The target is the major cold shock protein.

Target sequence: MTNGTVKWFNAEKGFGFITQENGTDVFAHFSEIQSNGFKSLDEGQKVSFDLEQGQRGLQATNICKIA

Starting nanobody, numbered sequentially rather than by an antibody scheme: QVQLQESGGGLVQAGGSLRLSCAASGSILSDNIMGWYRQAPGKEREFVAGISSGGRTNYADSVKGRFTISRDNAKNTVYLQMNSLKPEDTAVYYCAVLEIPDLSGGPREEDFKDYWGQGTQVTVSS

Co-folded model of the target and the binder:
């Protein structure tokens, strides 16, 4: 479980990036957002998530909004 | 260049089952997210299910427990097993693939490529 802040998110395309507390950016796909209804994030939104190492780099999973 | 072909749609009675297939032809990046979406008449297209190249799955709440997404990476094919079908599942089902570029270099939004199929009709009658 890691915390971060949404760097940017394109709601039409359904993906973006989260900046971790250590400064590293992590890819976020909308399907990993744990919310009922609309699955999107806003720049500056605080989130928690799990890190997964993909073939192409770090990806966020199990993304939850926390503020 | 990449083409997605859906198959397996059709007419089925409520409570029945269908299995959708979607094959990607051409060269796609090995790290990708494949998914199924649907659009009923007069409604916006909605997410149904997604699966990463590593096998992690996600489902819309309306289909959890009834639909199962799977993929065959060697064939670049994604499947949707639809059980316990309801009339409200009637829609055109679209396959989509999002390629994941190299994430270590700080990719721009434009480095992500997505592809969509033409859709296959699923009709569930009572």
């Amino acid at each position: 479980m890691t915390n971060g802040t949404v760097k940017w998110f394109n709601a039409e395309k359904g993906f973006g990036f989260i900046t971790q507390e250590n400064g590293t950016d992590v890819f976020a796909h909308f399907s990993e957002i744990q919310s009922n209804g609309f699955k999107s994030l806003d720049e500056g939104q605080k989130v928690s998530f799990d890190l997964e190492q993909g073939q192409r780099g770090l990806q966020a999973t199990n993304i939850c909004k926390i503020a | 260049q990449v083409q997605l072909q859906e198959s397996g749609g059709g007419l089925v009675q409520a409570g029945g089952s269908l299995r959708l297939s979607c094959a990607a032809s051409g060269s796609i990046l090995s790290d990708n997210i494949m998914g199924w979406y649907r659009q009923a008449p007069g409604k916006e297209r909605e997410f149904v299910a997604g699966i990463s190249s590593g096998g992690r799955t996600n489902y819309a709440d309306s289909v959890k427990g009834r639909f199962t997404i799977s993929r065959d990476n060697a064939k670049n094919t994604v499947y949707l097993q639809m059980n316990s079908l309801k009339p409200e599942d009637t829609a055109v089902y679209y396959c989509a693939v999002l390629e994941i570029p190299d994430l270590s270099g700080g990719p721009r939004e434009e480095d992500f490529k997505d592809y969509w199929g033409q859709g296959t009709q699923v009709t569930v009658s009572s």

All structures and outcomes here are computed predictions, and none comes from an assay.

## Design 1: positions 52 and 53

If S52->F and S53->L are made, the binder is predicted to bind worse than the starting design, which is the initial baseline. Neither CDR2 serine has a steady partner. The new F52 lies against target F27, H29, E32 and Q59, and L53 also meets Q59. In CDR1, however, binder S30 loses its hydrogen bond to target Q55, and binder D31 loses those to target Q59 and the Q55 backbone. The added packing may not repay these polar losses. Neither substitution is kept.

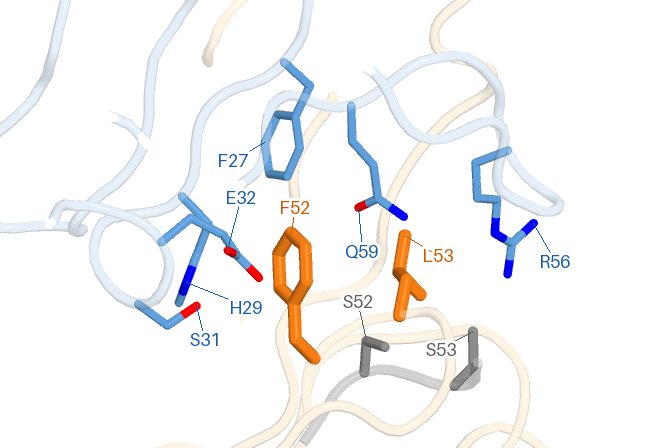
S52->F and S53->L near target F27, H29, E32 and Q59, with old side chains gray, new ones orange and target residues blue. In every panel, a dashed line is a polar contact in that particular model; the text counts only contacts that most of the models share.

## Design 2: positions 100 and 109

For the variant with I100->E and E109->Y, predicted affinity is far lower than the baseline's. In the baseline CDR3, I100 rests on target F27 and R56, while E109 touches target W8, N10, K13 and F15 and hydrogen-bonds to N10. The variant cannot be placed reliably. A carboxylate beside target F27 could be costly, as could the tyrosine's bulk, and both are dropped.

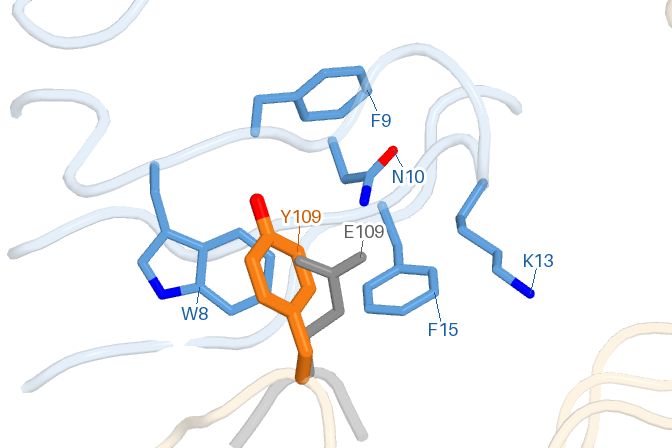
E109->Y with target W8, N10, K13 and F15.

## Design 3: positions 29, 52 and 109

Combining L29->A, S52->F and E109->T yields a binder expected to grip the target more firmly than the baseline does. Binder position 29 only grazes target R56, before and after. F52 adds packing against target H29 and E32, this time with the CDR1 hydrogen bonds intact. The shorter T109 keeps only target F15, and binder D114 gains a salt bridge to target K13, perhaps because the glutamate no longer competes for it. No substitution can be credited alone, and all three enter the new baseline.

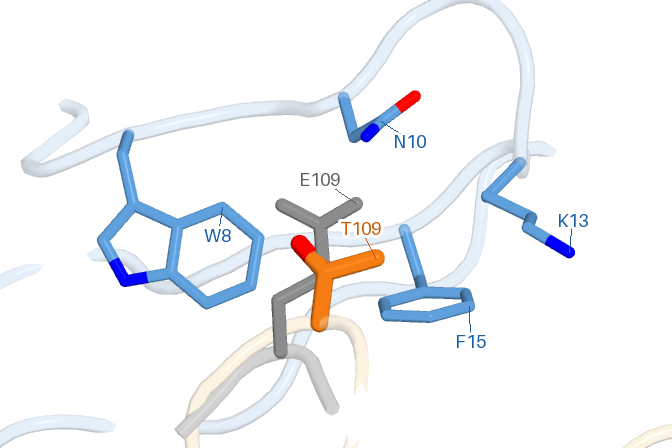
E109->T with target W8, N10, K13 and F15.

## Design 4: positions 102, 103 and 112

With D102->S, L103->Q and F112->W, the binder is predicted to bind far worse. Baseline D102 is peripheral, but L103 nestles among target F17, F27, R56 and G57, and binder F112 sits on target F15, F17 and F27. No dependable pose emerges. Glutamine plausibly suits this aromatic surface poorly, and tryptophan may be too large for it. The baseline stands.

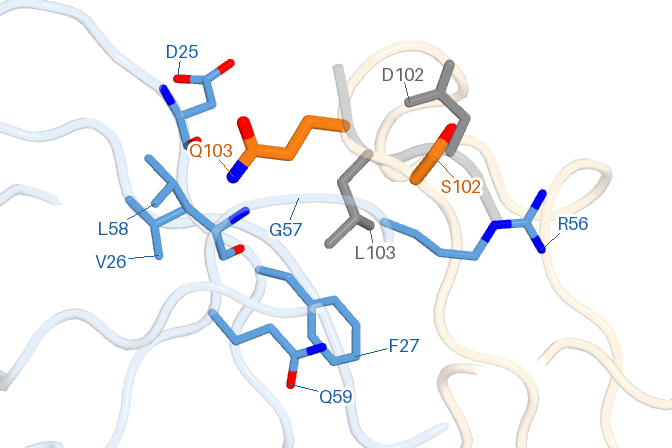
L103->Q and D102->S laid onto the baseline pose, near target F27, R56 and G57.

## Design 5: positions 31, 33 and 98

The variant carrying D31->N, I33->E and L98->I has much lower computed affinity than the baseline. Binder D31 had hydrogen-bonded to target Q59 and the backbone of Q55 and R56. Binder I33 had covered target F27 and H29, and L98 had met target F15. Burying a charge at position 33 is a likely penalty, though the pose is too uncertain to confirm it. None is retained.

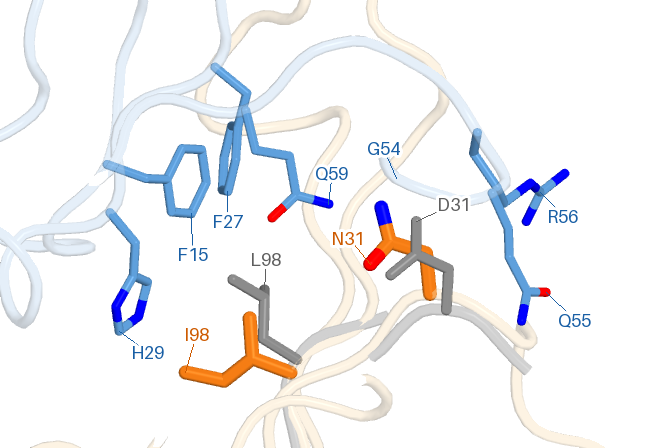
D31->N and L98->I laid onto the baseline pose, with target F15, Q55, R56 and Q59.

## Design 6: positions 33 and 103

I33->V with L103->V yields a binder modelled to hold the target less firmly than the baseline. V33 still reaches target H29, and V103 keeps target F17, G57 and a backbone hydrogen bond with target R56, but neither reaches target F27. Binder D31 also loses its bond to target Q59. Despite some new packing elsewhere, the valines appear too short to cover the F27 ring. The baseline is unchanged.

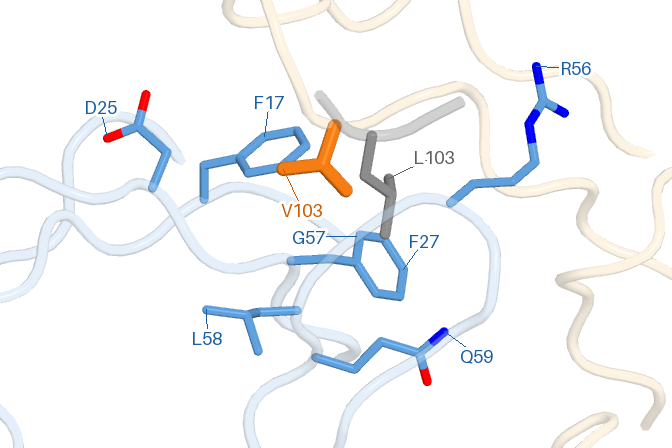
L103->V with target F17, F27, R56 and G57.

## Design 7: positions 33 and 103 again

If I33->F and L103->F are made instead, predicted binding is far worse than the baseline's. F33 contacts target H29 and S31 but leaves F27. F103 keeps the leucine's packing partners and adds target L58, yet loses the backbone hydrogen bond with target R56. The bonds from binder I100 to target R56 and from binder D31 to target Q59 go too. The rings seem to disturb a close fit, so isoleucine and leucine stay.

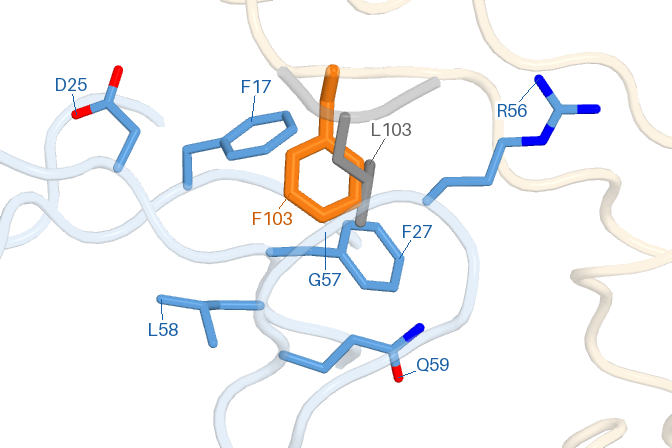
L103->F with target F17, F27, R56 and L58.

## Design 8: positions 30 and 56

For S30->Q with R56->Y, expected affinity is far below the baseline's. Binder S30 had hydrogen-bonded to target Q55. The binder's R56 had formed a salt bridge with target E32, leaned on T61 and hydrogen-bonded to N62. Tyrosine cannot supply that charge pairing, a reasonable suspect, although the variant has no trustworthy pose. Both substitutions are discarded.

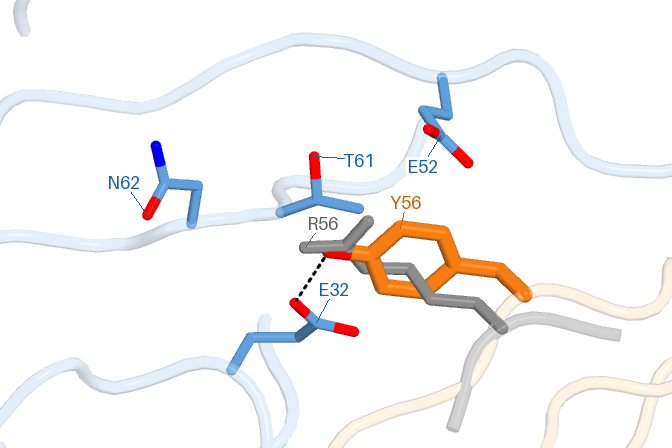
Binder R56->Y with target E32, E52, T61 and N62.

## Design 9: positions 54 and 108

G54->S and R108->N give a binder predicted to grip more firmly than the baseline. Neither original residue contacts the target steadily. Afterwards, S54 merely brushes target E52 and N108 brushes target W8. Such faint contacts do not explain the gain. Both substitutions join the baseline.

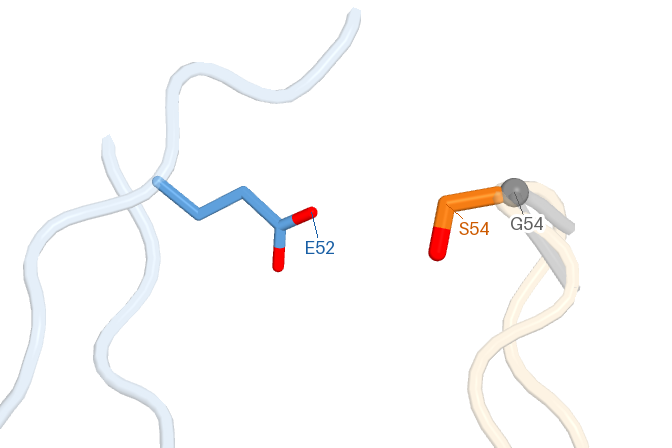
Binder G54->S beside target E52.

## Design 10: positions 31 and 109

If D31->I and T109->L are introduced, the binder is expected to bind worse. L109 extends the threonine's packing on target K13 and F15 to W8 and N10. I31 still lies against target Q55 and R56, but its side chain cannot make the aspartate's hydrogen bonds. Binder S30 also releases target Q55, and binder F52 leaves target E32. The polar losses probably outweigh the extra hydrophobic contact, and the baseline stays.

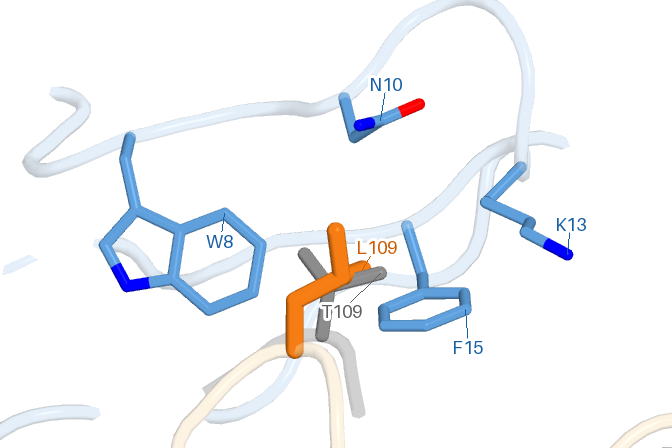
T109->L with target W8, N10, K13 and F15.

## Design 11: positions 112 and 114

The F112->L and D114->E variant has far lower modelled affinity than the baseline. E114 preserves the salt bridge to target K13. L112, however, touches only target F15, where phenylalanine also spanned F17 and F27. Binder L103 comes away from target F27 and R56, and binder D31 loses its bond to target Q59. This suggests that the ring at 112 helps seat the surrounding loop. Neither change is carried forward.

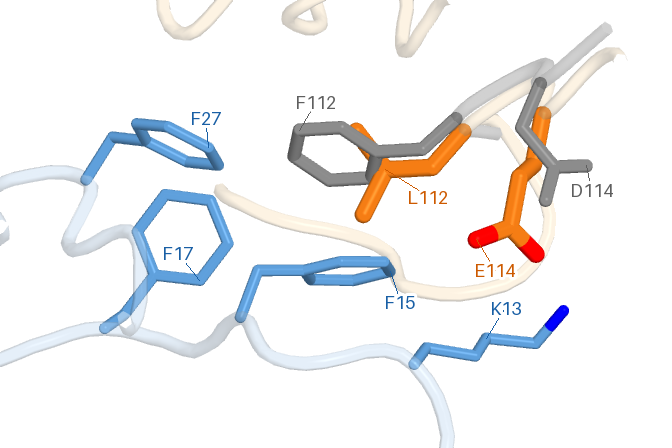
F112->L and D114->E with target K13, F15, F17 and F27.

## Design 12: positions 31 and 102

D31->I paired with D102->E yields a binder computed to grip far less firmly than the baseline. Isoleucine again removes the carboxylate that bonds to target Q59 and the Q55 and R56 backbone. Binder D102 had only skimmed target R56, and without a reliable pose it is unclear why this pair fares so poorly. Both are set aside.

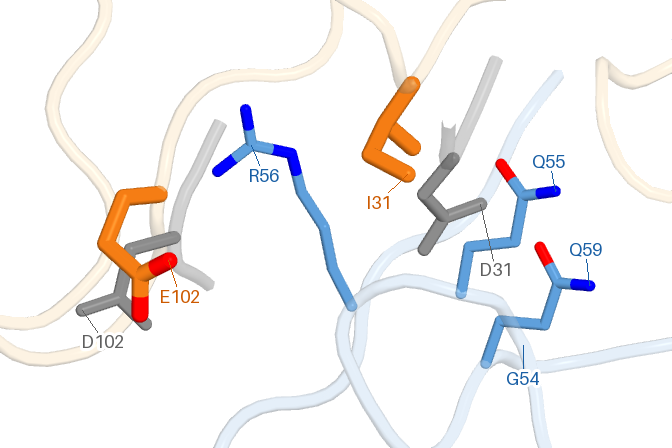
D31->I and D102->E with target Q55, R56 and Q59.

## Design 13: positions 33, 103 and 108

With I33->S, L103->E and N108->D, the binder is predicted to bind much worse. Position 108 is at the fringe, near target W8, but binder I33 and L103 both cover target F27 in the baseline. A small hydroxyl side chain and a carboxylate are presumably poor replacements for that hydrocarbon. The variant finds no convincing placement, and the baseline holds.

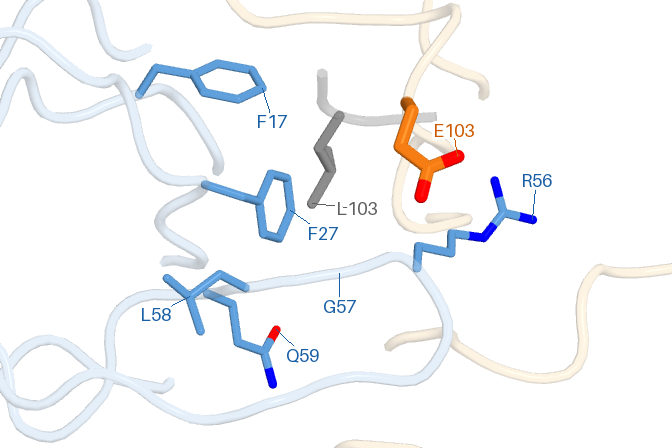
L103->E with target F17, F27, R56 and G57.

## Design 14: positions 58 and 104

For N58->G with S104->G, predicted affinity is far lower than the baseline's. Binder N58 had rested on target S31 and hydrogen-bonded to E32, whereas glycine scarcely reaches S31. Position 104 stays marginal beside target R56. Binder Y37 also loses target F30, and binder D31 its bond to target Q59. The missing amide is the more visible cause, though added flexibility may contribute. Neither glycine is kept.

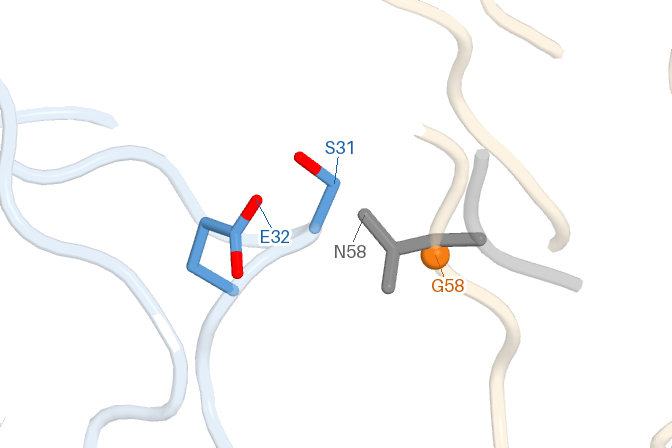
N58->G with target S31 and E32.

## Design 15: positions 52, 101 and 112

F52->Y, P101->Y and F112->V produce a binder expected to hold far less firmly than the baseline, with no well-defined pose. Valine probably cannot span target F15, F17 and F27 as F112 does. Yet the design also adds a hydroxyl where F52 meets target H29 and E32, and removes a proline that hardly touches the target but may shape CDR3. The cause remains open, and all three are dropped.

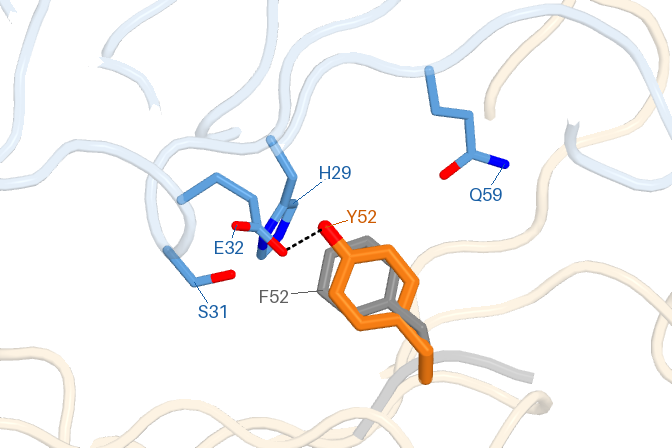
F52->Y with target H29, S31, E32 and Q59.

## Design 16: positions 58 and 107

If N58->Y and P107->W are made, modelled binding is far worse. Baseline N58 fits against target S31 and E32, and P107 against target F17. Large rings may crowd both sites, and the asparagine's amide is again removed, but the new contacts cannot be read with confidence. The baseline is retained.

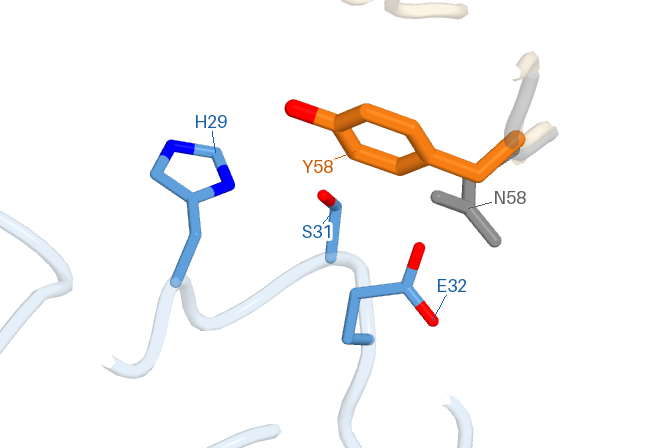
N58->Y laid onto the baseline pose, with target H29, S31 and E32.

## Design 17: positions 53 and 105

The variant with S53->L and G105->A has higher predicted affinity than the baseline. L53 settles against target Q55, which serine had only grazed, while position 105 has no steady contact either way. Binder S30 gives up its hydrogen bond to target Q55, and binder D31 its bond to the target R56 backbone, but D31 still holds target Q59. In design 1, L53 met Q59 and that bond was lost, so the leucine's effect seems to depend on context. Both substitutions are adopted.

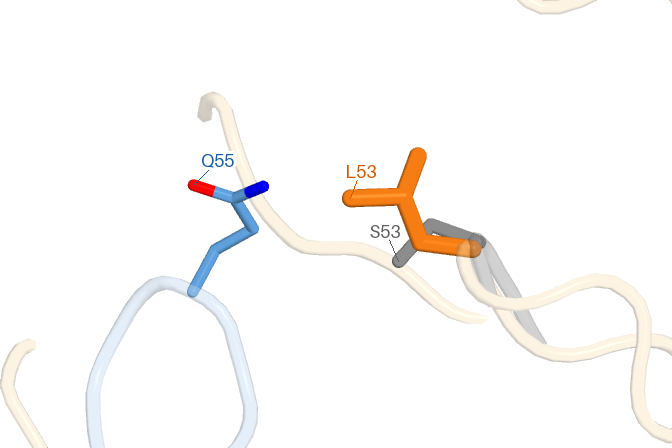
S53->L beside target Q55.

## Design 18: positions 102, 107 and 112

D102->Q, P107->W and F112->W yield a binder predicted to grip much less firmly than the baseline. D102 has little contact to lose, whereas P107 and F112 share target F17, with F112 also covering target F15 and F27. Two tryptophans may overfill this space, though no secure pose is available to show it. None is adopted.

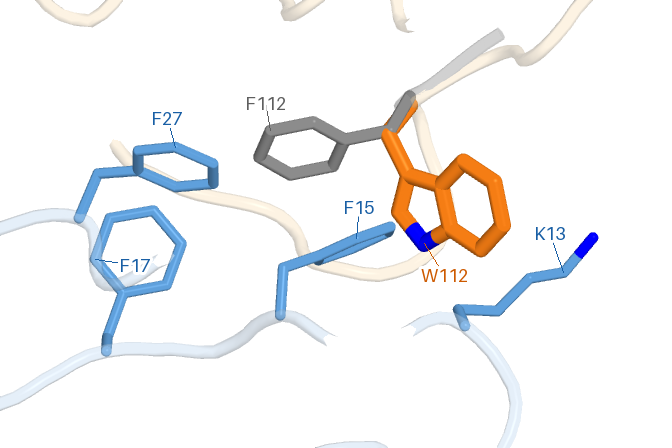
F112->W laid onto the baseline pose, with target K13, F15, F17 and F27.

## What the target wants

Design 17 is the best overall and is predicted to bind far better than the start. It carries L29->A, S52->F, S53->L, G54->S, G105->A, R108->N and E109->T.

Final sequence: QVQLQESGGGLVQAGGSLRLSCAASGSIASDNIMGWYRQAPGKEREFVAGIFLSGRTNYADSVKGRFTISRDNAKNTVYLQMNSLKPEDTAVYYCAVLEIPDLSAGPNTEDFKDYWGQGTQVTVSS

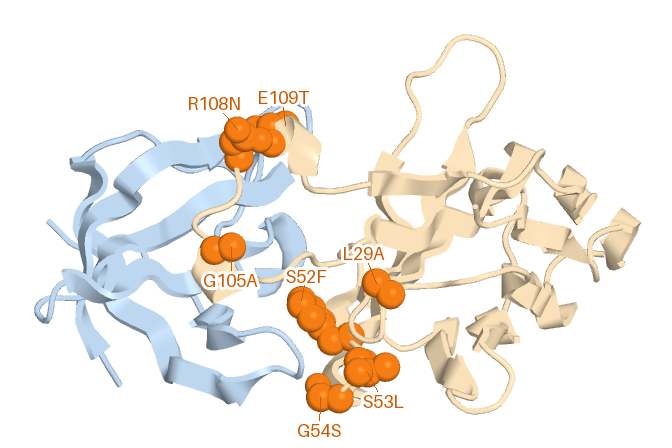
The final complex, with the target pale blue, the binder pale orange and side chains that differ from the start as orange spheres.

The predictions favor closely sized hydrophobic cover for target F15, F17 and F27: binder phenylalanine at 112, leucine at 103 and isoleucine at 33, supported by L98, I100 and P107. Every design that shrinks, enlarges or adds polarity to this group fares worse, although each alters several residues at once.

Around that core, they favor specific polar partners. Binder D31 hydrogen-bonds to target Q59, a bond missing from every weaker design with a readable pose. Binder R56 offers target E32 a positive charge, and binder N58 offers an amide to target S31 and E32, while framework F47 lies against target F30 and S31.

The predicted gains come from combined changes at the rim, including phenylalanine at 52 against target H29 and E32, leucine at 53 against target Q55, and a small threonine at 109 beside target F15. The predictions therefore favor exploring these edges, while avoiding acids or oversized rings on the aromatic patch and any extra packing that costs the polar anchors at binder positions 31, 56 and 58.